The target is an Lrp/AsnC ligand binding domain-containing protein from Nioella, and the sequence used here may cover just one domain of it.

Target sequence: MMQTVFVQIRCKPGTTYDVAFAIVLKEIHAELYSTSGEYDLLVKLIIPKGDDIGRYINDAFRDVDGIERTLTTLTFKAF

Starting antibody Fv: VH: QITLKESGPTLVKPTQTLTLTCTFSGFLQKFEDLGVSWIRQPPGKALEWLASILKGNEKYYNPSLKSRLTVTKDTSKNQVVLTMTNMDPVDTATYYCADEVRGILPYWGQGTLVTVSS VL: DIQMTQSPSSLSTSVGDRVTITCRASQDISRLLAWYQQKPGKAPKLLIYDASKLHSGVASRFSGSGSGTDFTFTISSLQPEDVATYFCQQTYSYPITFGQGTKLEIK

Modelled complex:
């Protein structure tokens, strides 16, 4: 069973393209977009239910350089 | 995570057509958005790129082999198919598929040895 | 087409030594170069992309540098498990082309 989680990523100035490409090369994302506003990237993740979401996200992005902060949004129901 | 596996015949006679299939699993993206390369390596020799099929069904072929190669995606089976016509003993090699991102090949299949002999 | 030339063709050295392999492109490819490790009987494994960036899960003893036509791959302290053939690949344009490889052995 899988659940959908969204992660917004704020990147160090000038690093957004490099961060996005590192994520793409790891093939960990379901979808990835550049965004306007306070955050630079939006990542859709699909995570096994019952897993520690915080640990999953930390492990997924641990070796990606250029990330300043993240904001994780859990989902409960798809319509 | 993403894994690729090549399948097809291990022995082919000269002049026959080789058909190889690359099957994807463990990916989270839409299959049609994945890029795939086919690469071969004769025993003890250098890697040789054969073909790529990218997002939007954009295709590229090694110019020296272009007349012999066809690459296609089968989205219903999560497969990419390579066809190579008029096989010759010099085409004996291990054939790999790999995902392709901006020309970079981050993950490869295990490879399949294809021997071409009478 | 862009030719990639590696040097040396083979190298024998000791555990703990610094290893340097070079790759030359026949034209300016900016920083668009990747390095792969291939152990006998196995598929290549991506180590470095864009000349100097480590791929996920790759040990920090591996590094790369260069731009334009001249590129260098370095293992800072050779480990027994690093015995393999190493290939460069330009990612600049089709056709995709690889160096001929450098076979690394331990004395």
């Amino acid at each position: 069973m899988m659940q959908t989680v969204f992660v917004q990523i704020r990147c160090k100035p000038g690093t957004t393209y490099d961060v996005a490409f590192a994520i793409v090369l790891k093939e960990i994302h379901a979808e990835l977009y550049s965004t306007s506003g306070e955050y630079d990237l939006l990542v859709k993740l699909i995570i096994p239910k019952g897993d520690d979401i915080g640990r999953y996200i930390n492990d997924a992005f641990r070796d990606v350089d250029g990330i300043e902060r993240t904001l994780t949004t859990l989902t409960f129901k798809a319509f | 995570q993403i894994t690729l596996k090549e399948s097809g015949p291990t022995l082919v006679k000269p002049t026959q057509t080789l058909t190889l299939t690359c099957t994807f699993s463990g990916f989270l993206q839409k299959f049609e958005d994945l890029g795939v390369s086919w690469i071969r390596q004769p025993p003890g020799k250098a890697l040789e790129w054969l073909a790529s099929i990218l997002k939007g069904n954009e295709k590229y072929y090694n110019p020296s082999l272009k007349s012999r190669l066809t690459v296609t995606k089968d989205t219903s089976k999560n497969q990419v198919v390579l066809t190579m016509t008029n096989m010759d003993p010099v085409d004996t090699a291990t054939y790999y598929c790999a995902d392709e991102v901006r020309g970079i090949l981050p993950y490869w299949g295990q490879g399949t040895l294809v021997t071409v002999s009478s | 087409d862009i030719q990639m030339t590696q040097s040396p063709s083979s190298l024998s050295t000791s555990v703990g030594d610094r290893v340097t392999i070079t790759c030359r492109a026949s034209q300016d490819i900016s920083r668009l170069l990747a390095w792969y490790q291939q152990k006998p009987g196995k598929a290549p494994k991506l180590l470095i992309y864009d000349a100097s960036k480590l791929h996920s899960g790759v040990a920090s003893r591996f590094s790369g540098s260069g731009s334009g036509t001249d590129f260098t791959f370095t293992i800072s302290s050779l480990q027994p498990e690093d015995v393999a053939t190493y290939f460069c690949q330009q990612t600049y344009s089709y056709p995709i082309t690889f160096g001929q490889g450098t076979k690394l052995e331990i004395k």

The site runs along a target helix bearing Asp18, Phe21, Val24, Leu25 and Lys26, through a loop from Glu27 to His29, and onto a strand at Ala30. Target Asp63 joins from another loop. HC and LC mark the antibody's heavy and light chains, each numbered sequentially. All structures and outcomes here are computed, and none has been tested by experiment. Each round is compared with the parent, meaning the best design so far.

Round 1 flags HC I104L as probably neutral for predicted affinity. In CDR-H3, HC Ile104 rests against target Phe21 and Leu25, and leucine reaches the same pair. The two side chains are equally large and both hydrophobic, so moving the branch point seems to matter little. The parent keeps isoleucine.

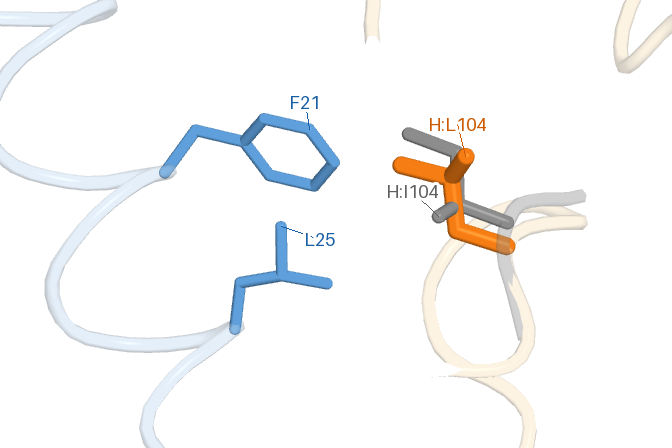
HC I104L is shown with target Phe21 and Leu25, with the old side chain gray, the new one orange and target residues blue. Only one of the repeated predictions is pictured each time, with dashes for its possible hydrogen bonds; the text counts only contacts that most of the models share.

Under HC Q29H, in round 2, interaction with the target is predicted to be about the same. HC Gln29, in CDR-H1, hydrogen bonds to target Glu27 and to the backbone of target His29. Histidine preserves the Glu27 bond and exchanges the His29 contacts for packing against target Ala30. The trade looks even, and glutamine stays.

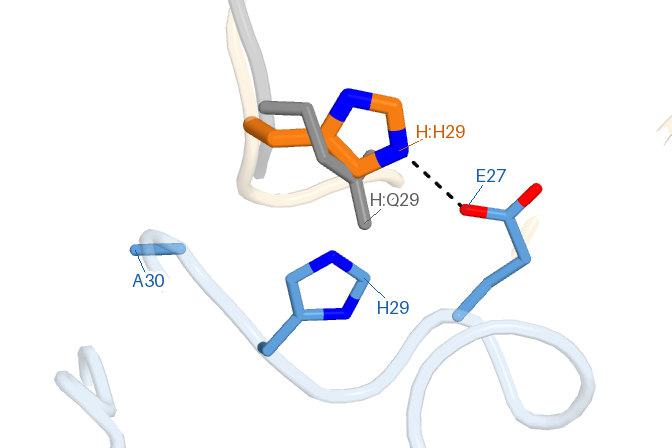
HC Q29H is shown with target Glu27, His29 and Ala30.

With HC P106Y present in round 3, the binder's hold is expected to loosen greatly. HC Pro106, in CDR-H3, lies against target Leu25, whereas the tyrosine variant cannot be placed reliably on the target. There are thus no new contacts to interpret. Tyrosine may be too bulky, or the loop may need proline's constrained backbone. Proline is retained.

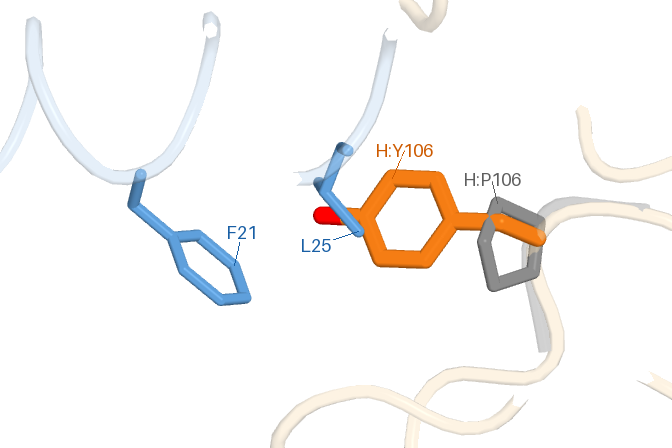
HC P106Y is laid onto the parent's pose beside target Phe21 and Leu25.

When LC K53T is modeled in round 4, the complex is destabilized. LC Lys53, in CDR-L2, forms a salt bridge with target Asp18. Short, neutral threonine makes no lasting contact with the target, and HC Val101 also slips off target Phe21. Losing the charge pair is the likeliest cost, and the lysine remains.

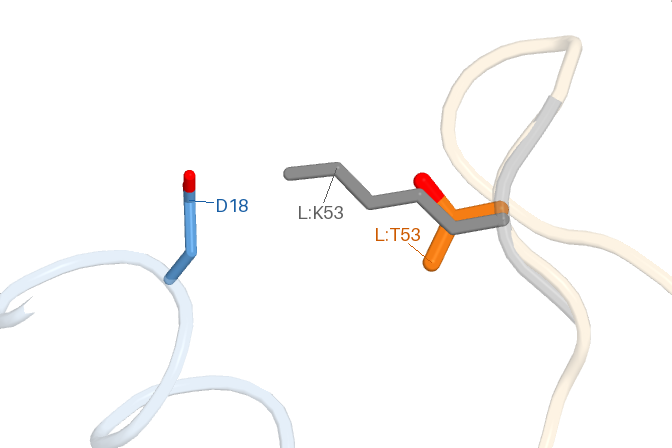
LC K53T is shown with target Asp18.

Round 5 flags LC S56D for a predicted affinity loss. LC Ser56, in CDR-L2, touches target Lys26 and hydrogen bonds to target Asp63. Aspartate gains a salt bridge with Lys26 but brings its negative charge close to Asp63, while HC Gln29 loses its bond to target Glu27. Repulsion plausibly outweighs the new attraction, a reason to check every neighbor of an added charge. The mutation is dropped.

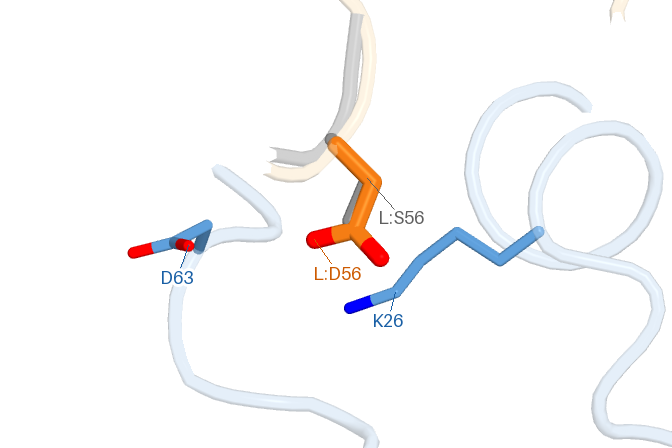
LC S56D is shown with target Lys26 and Asp63.

Under HC Q29R, in round 6, interaction with the target is predicted to be favored. Arginine replaces glutamine's hydrogen bond to target Glu27 with a salt bridge. It gives up the bond to the backbone of target His29 but lies against both that residue and target Ala30. A long, positive side chain appears to suit this acidic stretch of loop, and the variant becomes the parent.

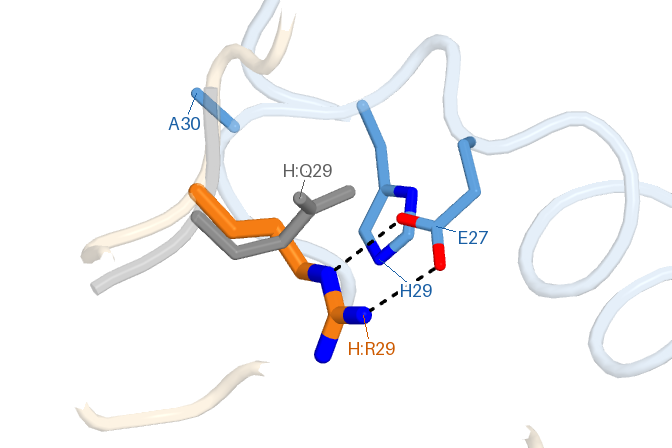
HC Q29R is shown with target Glu27, His29 and Ala30.

With HC L28P added in round 7, the binder's hold is expected to tighten. HC Leu28, in CDR-H1, touches target His29 and Ala30, and proline extends that contact to target Glu27 and Ile28. HC Phe27 now meets Glu27 too, although HC Arg29 leaves Ala30. The ring may help CDR-H1 settle against the target loop. This mutation joins HC Q29R in the parent.

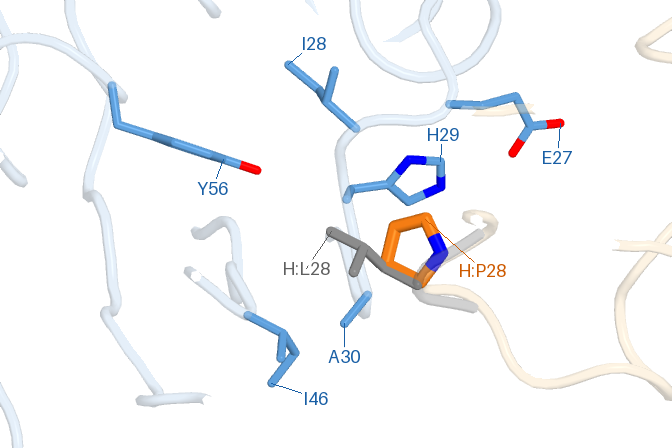
HC L28P is shown with target Glu27, Ile28, His29, Ala30, Ile46 and Tyr56.

When HC Y107H is modeled in round 8, the stability of the complex is essentially unaffected. In the parent, HC Tyr107 of CDR-H3 leans on target Lys26 and Glu27 and hydrogen bonds to the Lys26 backbone. Histidine keeps only the packing. Elsewhere, HC Ile2, HC Val101 and LC Ser56 shed contacts, while HC Arg29 gains hydrogen bonds to target His29 and touches target Ala30. These shifts may cancel out, and tyrosine stays.

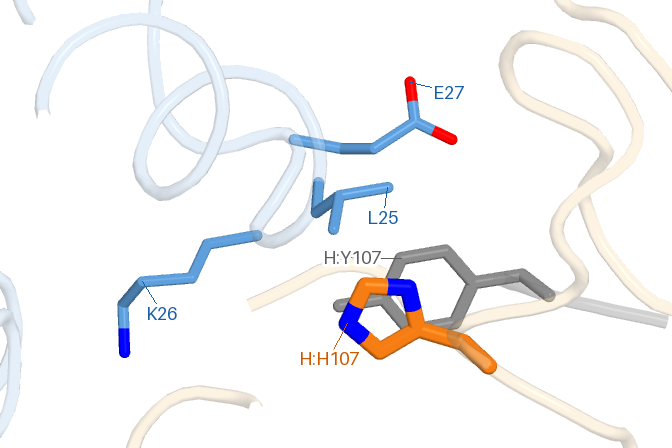
HC Y107H is shown with target Leu25, Lys26 and Glu27.

Round 9 flags HC D99R for a large predicted affinity loss. HC Asp99, in CDR-H3, sits against target Glu27 despite their like charges, and arginine turns that encounter into a salt bridge. The contacts therefore do not explain the result. Aspartate may support the antibody's own loop structure in a way arginine cannot, and the parent keeps it.

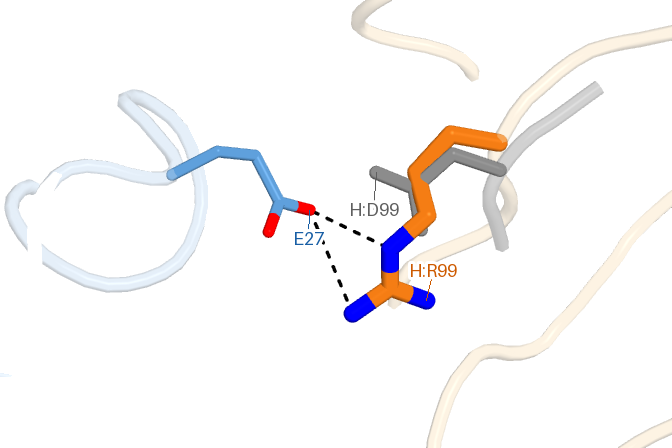
HC D99R is shown with target Glu27.

Under HC R29F, in round 10, interaction with the target is predicted to be strongly disfavored. Phenylalanine touches target Glu27 and Ala30 but lacks arginine's salt bridge to Glu27 and its contact with target His29. HC Ile2, HC Phe27 and HC Asp99 also stop packing against Glu27. Glutamine, histidine and arginine all offer that carboxylate a polar partner, which a nonpolar ring apparently cannot replace. Arginine remains.

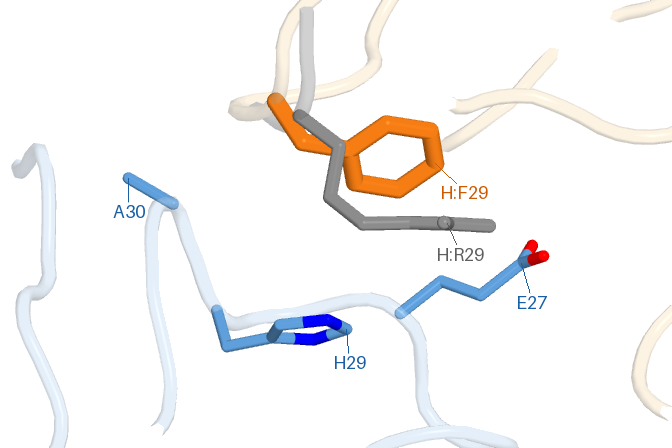
HC R29F is shown with target Glu27, His29 and Ala30.

With LC D50I present in round 11, the binder's grip is expected to hold steady. LC Asp50, in CDR-L2, only grazes target Phe21, while isoleucine packs against the ring. HC Arg29 picks up target Ala30, but HC Val101 loses Phe21, so one hydrophobic contact may simply substitute for another. The mutation is not carried forward.

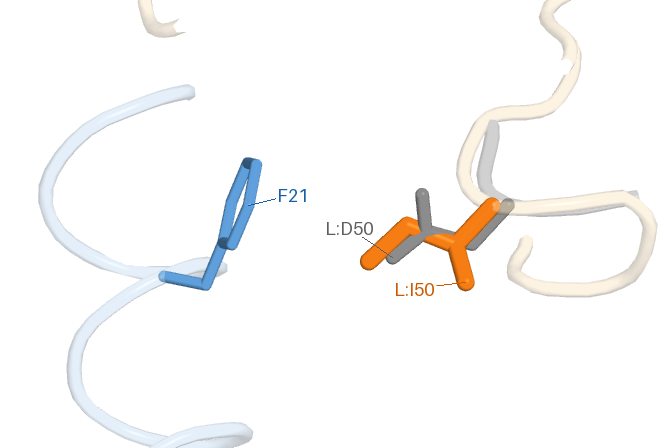
LC D50I is shown with target Phe21.

When HC P28Y is modeled in round 12, the complex is about as stable as before. Of proline's contacts from target Glu27 through Ala30, tyrosine keeps only Ala30, but it also reaches target Ile46. HC Phe27 leaves Glu27, and HC Arg29 regains Ala30. Quite different rings seem to find comparable packing here, so proline's particular contacts and rigidity are not essential. The parent keeps proline.

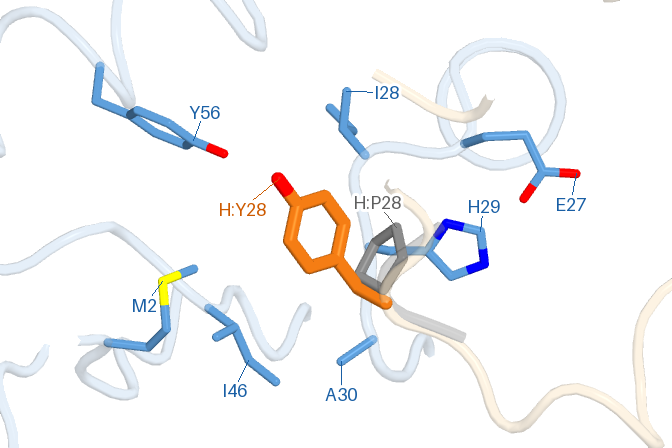
HC P28Y is shown with target Met2, Glu27 through Ala30, Ile46 and Tyr56.

Round 13 flags LC Y49F for a predicted drop in affinity. The framework residue LC Tyr49 lies against target Phe21 and Leu25, and phenylalanine does the same, so the contacts offer no explanation. The missing hydroxyl might help orient the ring or neighboring antibody residues. Tyrosine is retained.

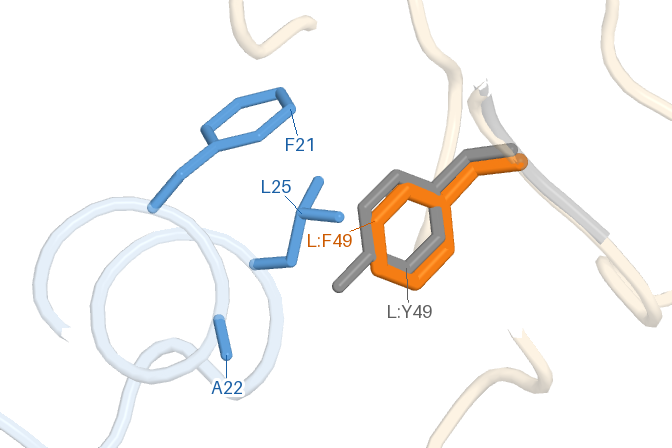
LC Y49F is shown with target Phe21, Ala22 and Leu25.

Under HC D99L, in round 14, interaction with the target is predicted to be heavily disfavored. Leucine removes the negative charge beside target Glu27, yet the variant yields no dependable bound arrangement. With both a positive and a hydrophobic replacement faring so poorly, a structural role for the small, acidic HC Asp99 becomes more plausible. The parent is unchanged.

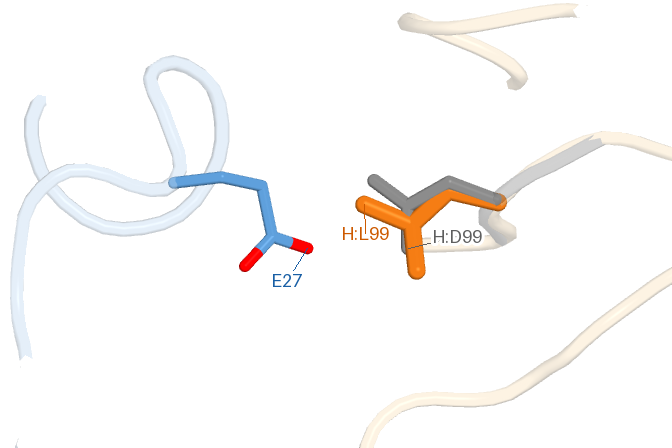
HC D99L is laid onto the parent's pose beside target Glu27.

With LC S56G present in round 15, the binder's hold is expected to stay much the same. Glycine gives up serine's packing against target Lys26 and its hydrogen bond to target Asp63, which it now merely brushes. LC His55 gains contact with Lys26, perhaps compensating. This suggests that aspartate's earlier cost comes more from its charge than from the loss of serine's bond. Serine stays.

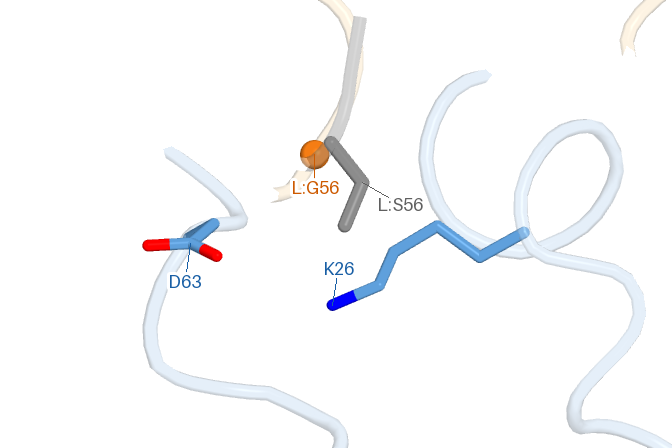
LC S56G is shown with target Lys26 and Asp63.

When LC H55F is modeled in round 16, the complex is stabilized. LC His55, in CDR-L2, touches target Leu25, while phenylalanine covers both Leu25 and target Lys26. HC Val101 loses contact with target Val24. The larger, less polar ring probably makes a better partner for leucine and the hydrocarbon part of lysine. The mutation is carried forward.

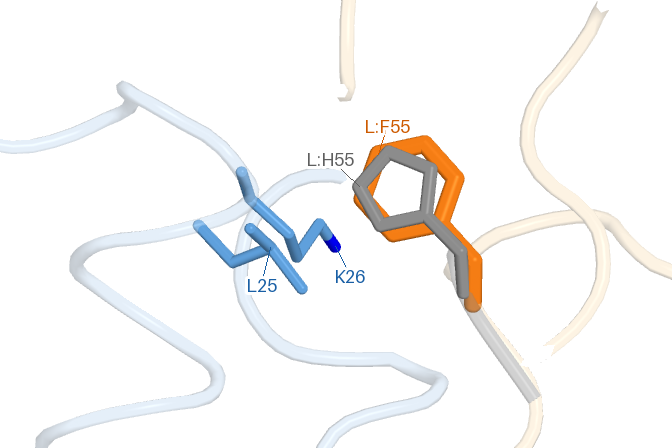
LC H55F is shown with target Leu25 and Lys26.

The best design overall combines HC L28P/Q29R with LC H55F. It ranks far above the starting design, and its interface is predicted with moderate confidence.

Final sequence: VH: QITLKESGPTLVKPTQTLTLTCTFSGFPRKFEDLGVSWIRQPPGKALEWLASILKGNEKYYNPSLKSRLTVTKDTSKNQVVLTMTNMDPVDTATYYCADEVRGILPYWGQGTLVTVSS VL: DIQMTQSPSSLSTSVGDRVTITCRASQDISRLLAWYQQKPGKAPKLLIYDASKLFSGVASRFSGSGSGTDFTFTISSLQPEDVATYFCQQTYSYPITFGQGTKLEIK

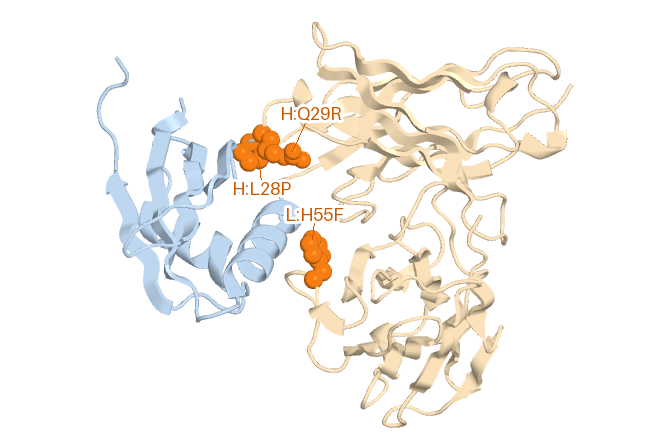
The whole final complex is shown with the target pale blue, the binder pale orange, and the side chains of HC L28P/Q29R and LC H55F as orange spheres.

Against this target, the predictions favor hydrophobic cover for the helix, flanked by well-placed positive charges. HC Val101, HC Ile104, HC Pro106, LC Tyr49 and LC Phe55 surround the patch formed by target Phe21 and Leu25. Phenylalanine is preferred to histidine at LC 55, tyrosine to phenylalanine at LC 49, and either isoleucine or leucine serves at HC 104. On the flanks, LC Lys53 pairs with target Asp18 and HC Arg29 with target Glu27, while proline or tyrosine at HC 28 supplies packing around target Ala30. HC 107 tolerates histidine, LC 50 isoleucine and LC 56 glycine, without clear benefit.

The predictions argue against a bulky ring at HC 106, a nonpolar ring at HC 29, an acid at LC 56 and removal of the charge at LC 53. They also strongly favor keeping HC Asp99, however awkward its charge looks beside target Glu27.